# Minibinder design against an EssD-like domain protein

The target was the type VII secretion system protein EssD-like domain-containing protein from Bacillus.

Target sequence: MVLAPDVEYTSPSGHTYKTDSERRITSVEGELKIGDAKRNPYAQRKAGQNGPNGRNDRLKDDGGHLIASMFEGSGDIDNLVAMNSQINRSGGKWYSLEQKWSQALADGKTVKVKIEPIYSDDSIRPSQFKIAYEINGETKKIRMKNQSGG

Starting binder sequence: QSFNLRNMKLEDVKTPRDFKMYILFLQAHYIKGERDPKELRRKAKEALEKAKKELPGNKEIIKLLKNVVKRI

Here is the predicted structure of the unmutated complex.
């Protein structure tokens, strides 16, 4: 199963996903909620295999959610990219953003995000991410490289 | 005060905010594959029982915990 090219899709959770002519995710945006969206381990594993090491488990990317399923992000290929494991796991910059959003949601605050994977070649692995988020009316913008250290 | 999601202990979870943080903590570790799912499910079941005893009227938190137990 592959992504459709050049579509915009709004999920039941109210998150809007966009793809380009190369069948790549170019943005996802919406409001985050504390949720229990089911992860798809097969889709995650396949998404990680699109990274620089392919099926080399020692050095592979994670199948990273753009909007984590704990915030009701899709568990499927429309929300998964090859993501550097250091930024995605505990102690990494991506993980730290998710912690910040988690704290805001637990505090009863509204969190809205827009995440745009950026591609520097014709592969389906993003080279970096543009992230915009709003908490308590305050907007923040971050660029994070898809590599250790972000 | 902010909790450290990597080191949350159920004994410190008392308020609705604490339970929300704990729920998110469990799901984060599950999604990232950072802990044994059987351990996470046990922790979710213990948190559910604590919430039923200490916050019996908080249907939102109890429902979220029931869903986490079912999904992990």

Every structure and outcome here came from a prediction model, and no binding was measured.

## Round 1: A28H

The binder replacement A28H was predicted to weaken binding greatly. A28, in the first helix, had rested against target M70, but with histidine the model could not place the binder reliably. A rigid, polar ring may have fitted poorly beside that methionine. The starting sequence remained the working design.

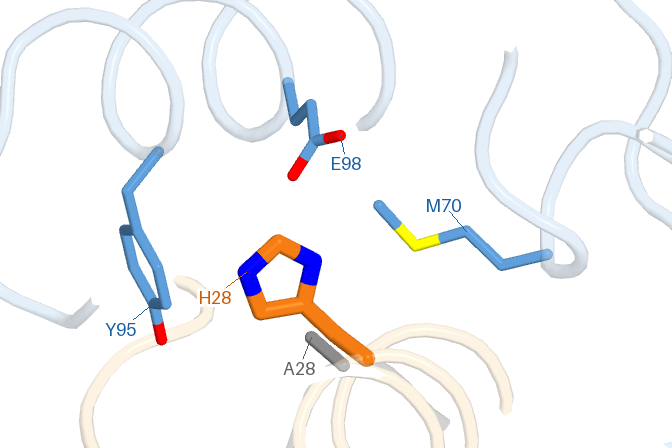
A28H beside target M70, Y95 and E98, with the old side chain in gray, the new one in orange and target residues in blue. Throughout, dashed lines are the polar contacts of just the one model drawn; the description keeps to bonds found in a majority of the models.

## Round 2: L64Y

Per the model, binding after L64Y fell far below that of the working design. L64, in the third helix, had made a hydrophobic contact with target I34, and the variant had no dependable bound arrangement. Tyrosine was perhaps too long and flat for the space. Leucine stayed.

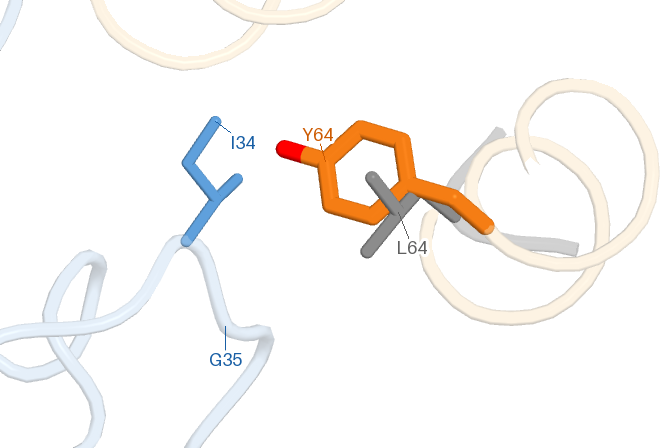
L64Y near target I34 and G35, with the variant overlaid on the earlier design's pose.

## Round 3: R17N

With R17N, predicted affinity worsened sharply. R17, in the first helix, had touched target A106 and formed a salt bridge with target D107. Asparagine is short and neutral, so loss of that charge pair plausibly explained why no convincing complex emerged. The replacement was dropped.

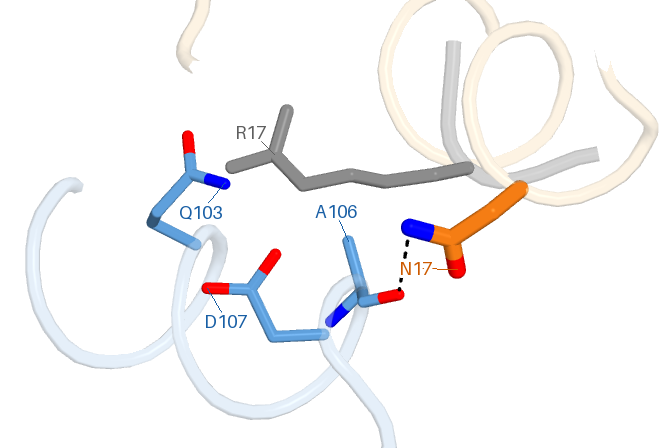
R17N with target Q103, A106 and D107.

## Round 4: E34I and R71A

Carrying E34I and R71A, the binder was expected to bind far worse than the working design. Its loop residue E34 had hydrogen-bonded to the side chain and backbone of target S90, while R71, in the third helix, had paired with target D36. Neither new side chain could make such bonds, and the binder's placement became uncertain. Either replacement could have been responsible, and both were discarded.

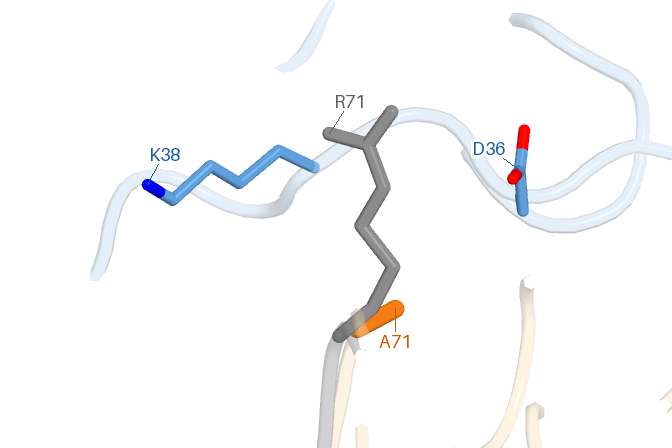
R71A near target D36 and K38, with the variant superposed on the earlier design's pose.

## Round 5: K32L

K32L greatly weakened predicted binding. K32, late in the first helix, had lain against target N88 and Y95, hydrogen-bonded to the side chain and backbone of N88, and formed a salt bridge with target E98. The variant gave no trustworthy complex, probably because leucine offered a hydrocarbon surface without lysine's reach or charged tip. Lysine was retained.

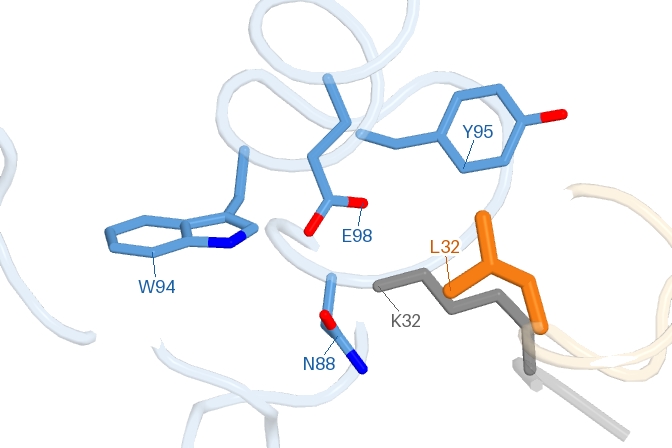
K32L among target N88, W94, Y95 and E98.

## Round 6: Y30W and R71F

Modelled binding after Y30W and R71F moved steeply downward, and neither was kept. Y30, in the first helix, had leaned on target R39, and binder R71 had supplied the salt bridge to target D36. The model found no reliable fit for the variant. As in round 4, arginine had been removed alongside another change, so the larger ring at position 30 could not be judged separately.

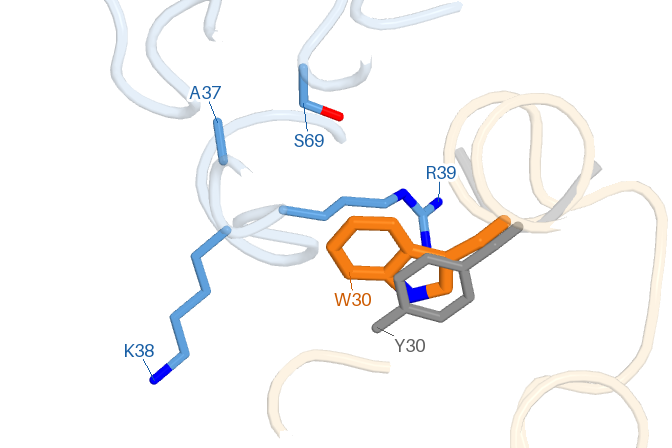
Y30W with target A37, K38, R39 and S69.

## Round 7: A28M

Predicted affinity improved with A28M, which entered the working design. Alanine had reached only target M70, whereas methionine also lay against Y95 and E98 on a target helix. Binder E34 gained contact and a hydrogen bond with Y95, and binder R71 settled against target D36. Binder R17, I31 and K32 lost packing against target A106, S69 and N88, respectively.

Given the histidine result, bulk alone was evidently not enough. A flexible, nonpolar chain probably filled this space in a way the ring could not.

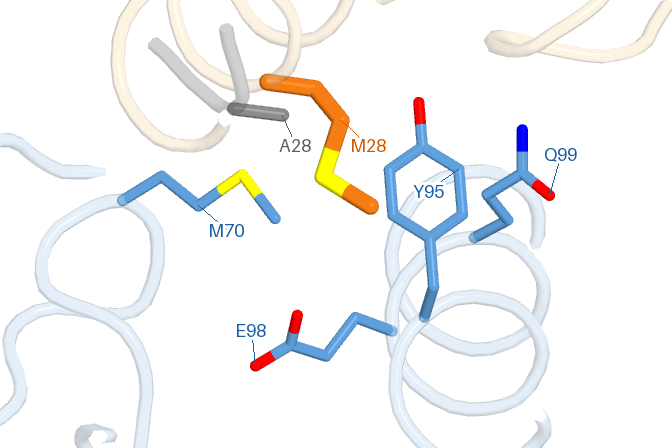
A28M with target M70, Y95, E98 and Q99.

## Round 8: K20E and V68A

With K20E and V68A, the binder was computed to bind far worse than the working design, and its position on the target was unresolved. K20, in the first helix, had lain across target I34 and A106, while V68, in the third, had only grazed target D36. A shorter, negative side chain at position 20 may have covered that nonpolar patch poorly, though the pairing left the cause open. Both were rejected.

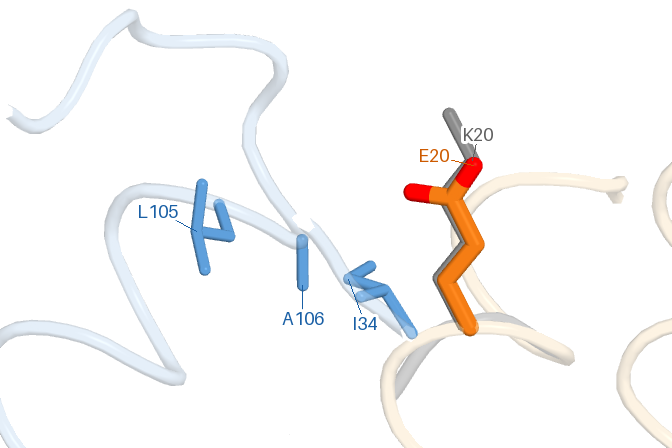
K20E near target I34, L105 and A106, with the variant laid over the earlier design's pose.

## Round 9: N4A and V68F

Together, N4A and V68F had little effect on predicted binding. N4, in the binder's opening loop, had made no lasting contact, and alanine merely brushed target Q99. F68 was as marginal to target D36 as valine had been. Binder E34 gained a hydrogen bond to the target S90 backbone, while binder N67 slipped off D36. Both replacements seemed peripheral, and neither was adopted.

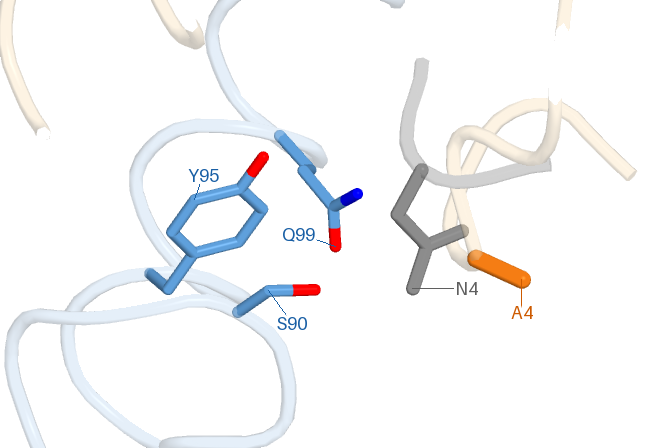
N4A with target S90, Y95 and Q99.

## Round 10: Q27L

Per the model, binding after Q27L moved upward, and the replacement was carried forward. Q27, in the first helix, had hydrogen-bonded to the backbone of target G35 and touched target D36 and M70. Leucine kept the packing but gave up the hydrogen bond. Binder N67 also lost contact with D36, and binder R71 lost its salt bridge there.

The contact changes did not explain the gain. Burying leucine beside M70 may have cost less than stripping water from a glutamine amide.

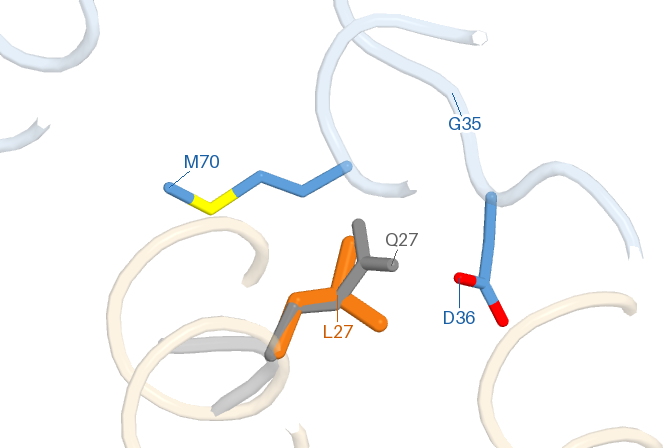
Q27L beside target G35, D36 and M70.

## Round 11: G33D and K43M

Computed affinity improved with G33D and K43M, and both joined the working design. Binder G33, in the loop after the first helix, had made no stable contact, whereas aspartate formed a salt bridge with target R39. Binder L27 shifted from target D36 to A37, and binder Y30 gained contact with A37 and a backbone hydrogen bond to R39. Position 43, in the second helix, had no persistent target contact before or after. The new charge pair was a plausible cause, but neither replacement was tried alone.

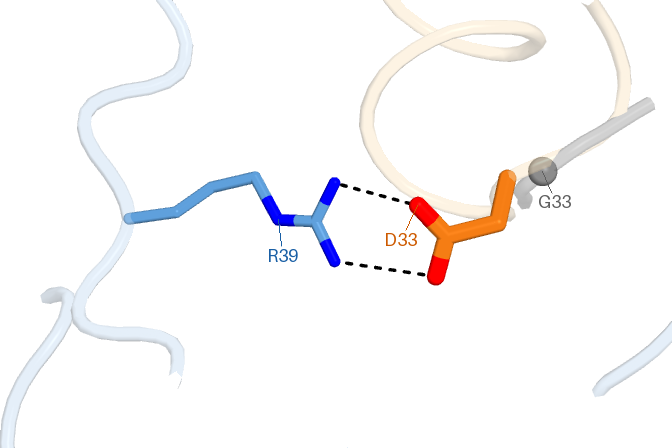
G33D and target R39.

## Round 12: R71K

Carrying R71K, the binder was predicted to bind worse than the working design. By then, R71 had regained its salt bridge with target D36, hydrogen-bonded to that residue's backbone, and lay along target D36, A37 and K38. Lysine kept only the packing against D36, and binder I31 lost contact with A37. Positive charge alone seemed insufficient, with arginine's broad guanidinium group better able to engage this loop. Arginine stayed.

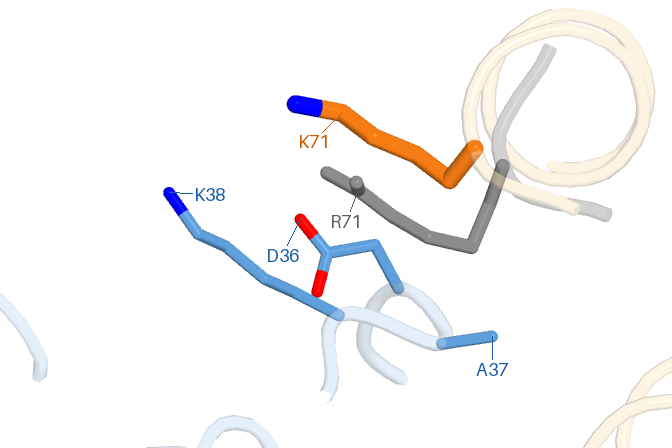
R71K beside target D36, A37 and K38.

## Round 13: S2F and K32I

S2F with K32I severely weakened modelled binding, leaving no well-defined complex. S2, in the binder's opening loop, had scarcely reached target Q103, whereas K32 had still bonded to target N88 and E98 and touched Y95. Isoleucine could not make those polar bonds, and the result echoed K32L, although S2F may also have contributed. Neither was kept.

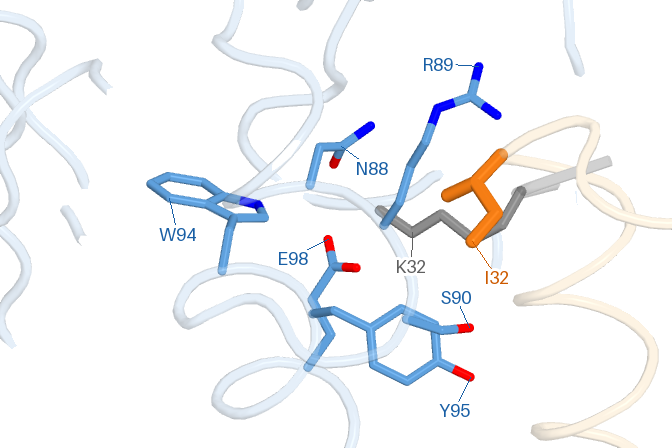
K32I among target N88, R89, S90, W94, Y95 and E98.

## Round 14: F3Y

Predicted binding after F3Y stayed about level. F3, in the binder's opening loop, had skimmed target Q99 and Q103. Tyrosine sat more firmly against Q103, but its hydroxyl made no hydrogen bond to the target, which may explain the lack of benefit. The working design was unchanged.

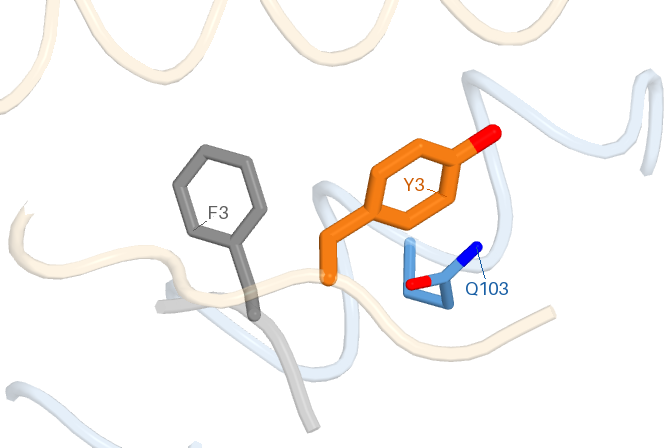
F3Y near target Q103, with the old binder overlaid on the new pose.

## Round 15: K63R

With K63R, expected affinity was essentially maintained. Neither side chain at this position in the binder's third helix engaged the target consistently, so exchanging one positive residue for another probably mattered little. The replacement was not adopted.

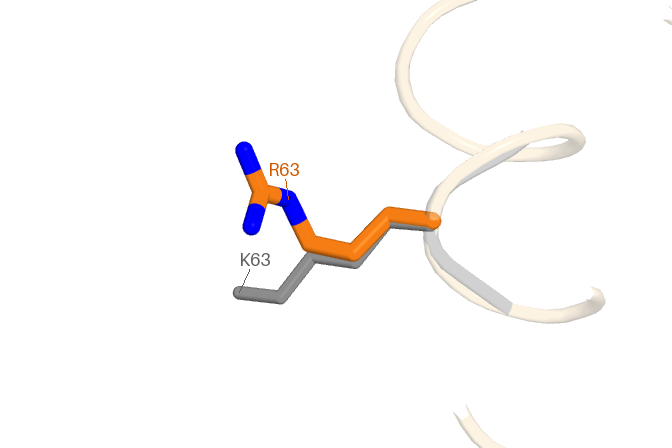
K63R, with no target residue close enough to be drawn.

## Round 16: M21I

With M21I, the binder was modelled to bind less well than the working design. M21, in the first helix, had spanned target Q103 and A106, while isoleucine touched only A106. The shorter, branched chain apparently lacked the reach to cover both, so methionine was retained.

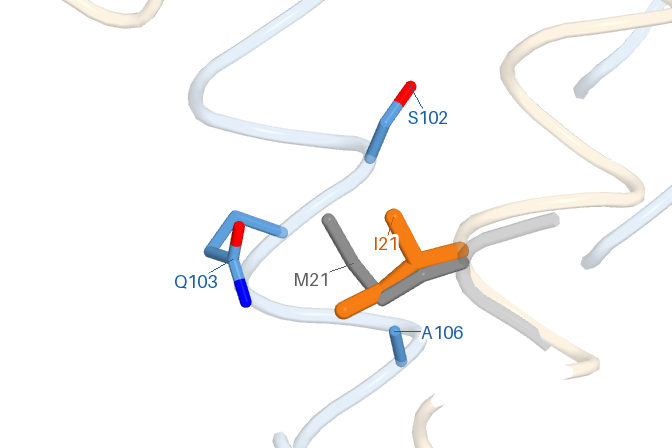
M21I with target S102, Q103 and A106.

## Round 17: I31T

I31T weakened predicted binding and was dropped. I31, in the first helix, had nestled against target A37 and M70. Threonine traded those contacts for a hydrogen bond to target S69. Binder L27, Y30 and R71 all lost contact with A37, with L27 returning to target D36. One might have expected the new bond to help, but it apparently could not repay the lost nonpolar packing.

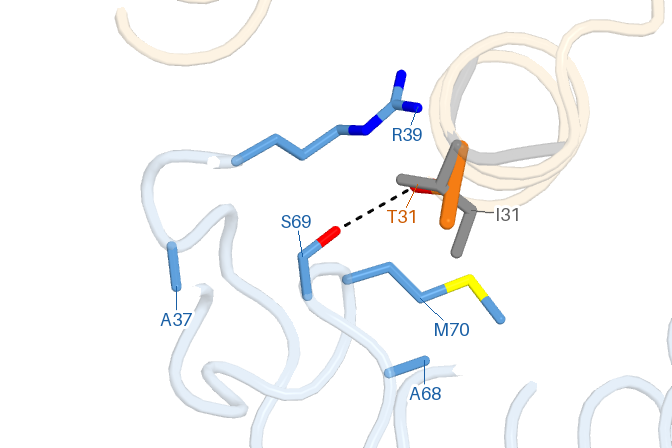
I31T among target A37, R39, A68, S69 and M70.

## Final design

The best design was the one reached in round 11, carrying Q27L, A28M, G33D and K43M. Its predicted binding was far better than the starting design's, and its interface was modelled with confidence.

Final binder sequence: QSFNLRNMKLEDVKTPRDFKMYILFLLMHYIKDERDPKELRRMAKEALEKAKKELPGNKEIIKLLKNVVKRI

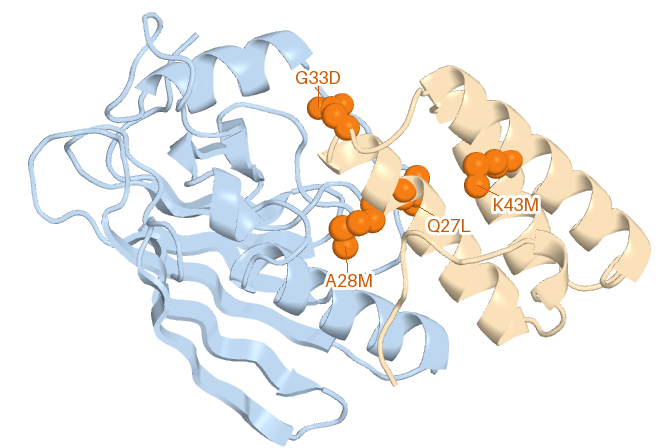
The final complex, with the target in pale blue, the binder in pale orange and side chains differing from the start as orange spheres.

## What the target wants from a binder

The predictions favored a nonpolar helix face around target M70 and A37: leucine at binder position 27, flexible methionine at 28 and isoleucine at 31. Binder M21 extended this face to target Q103 and A106, while binder K20, L24 and L64 covered target I34.

Around that core, they favored long, positive side chains on the binder: R17 for target D107, K32 for target N88 and E98, and arginine specifically at 71 for the target's D36 loop. Binder D33 and Y30 met target R39, and binder E34 met target Y95, though their individual contributions were not isolated.

The predictions argued against histidine at binder position 28, tyrosine at 64, threonine at 31, isoleucine at 21, and removing the charge at 17 or 32. The similar side chains tried at peripheral positions 3 and 63 made little difference.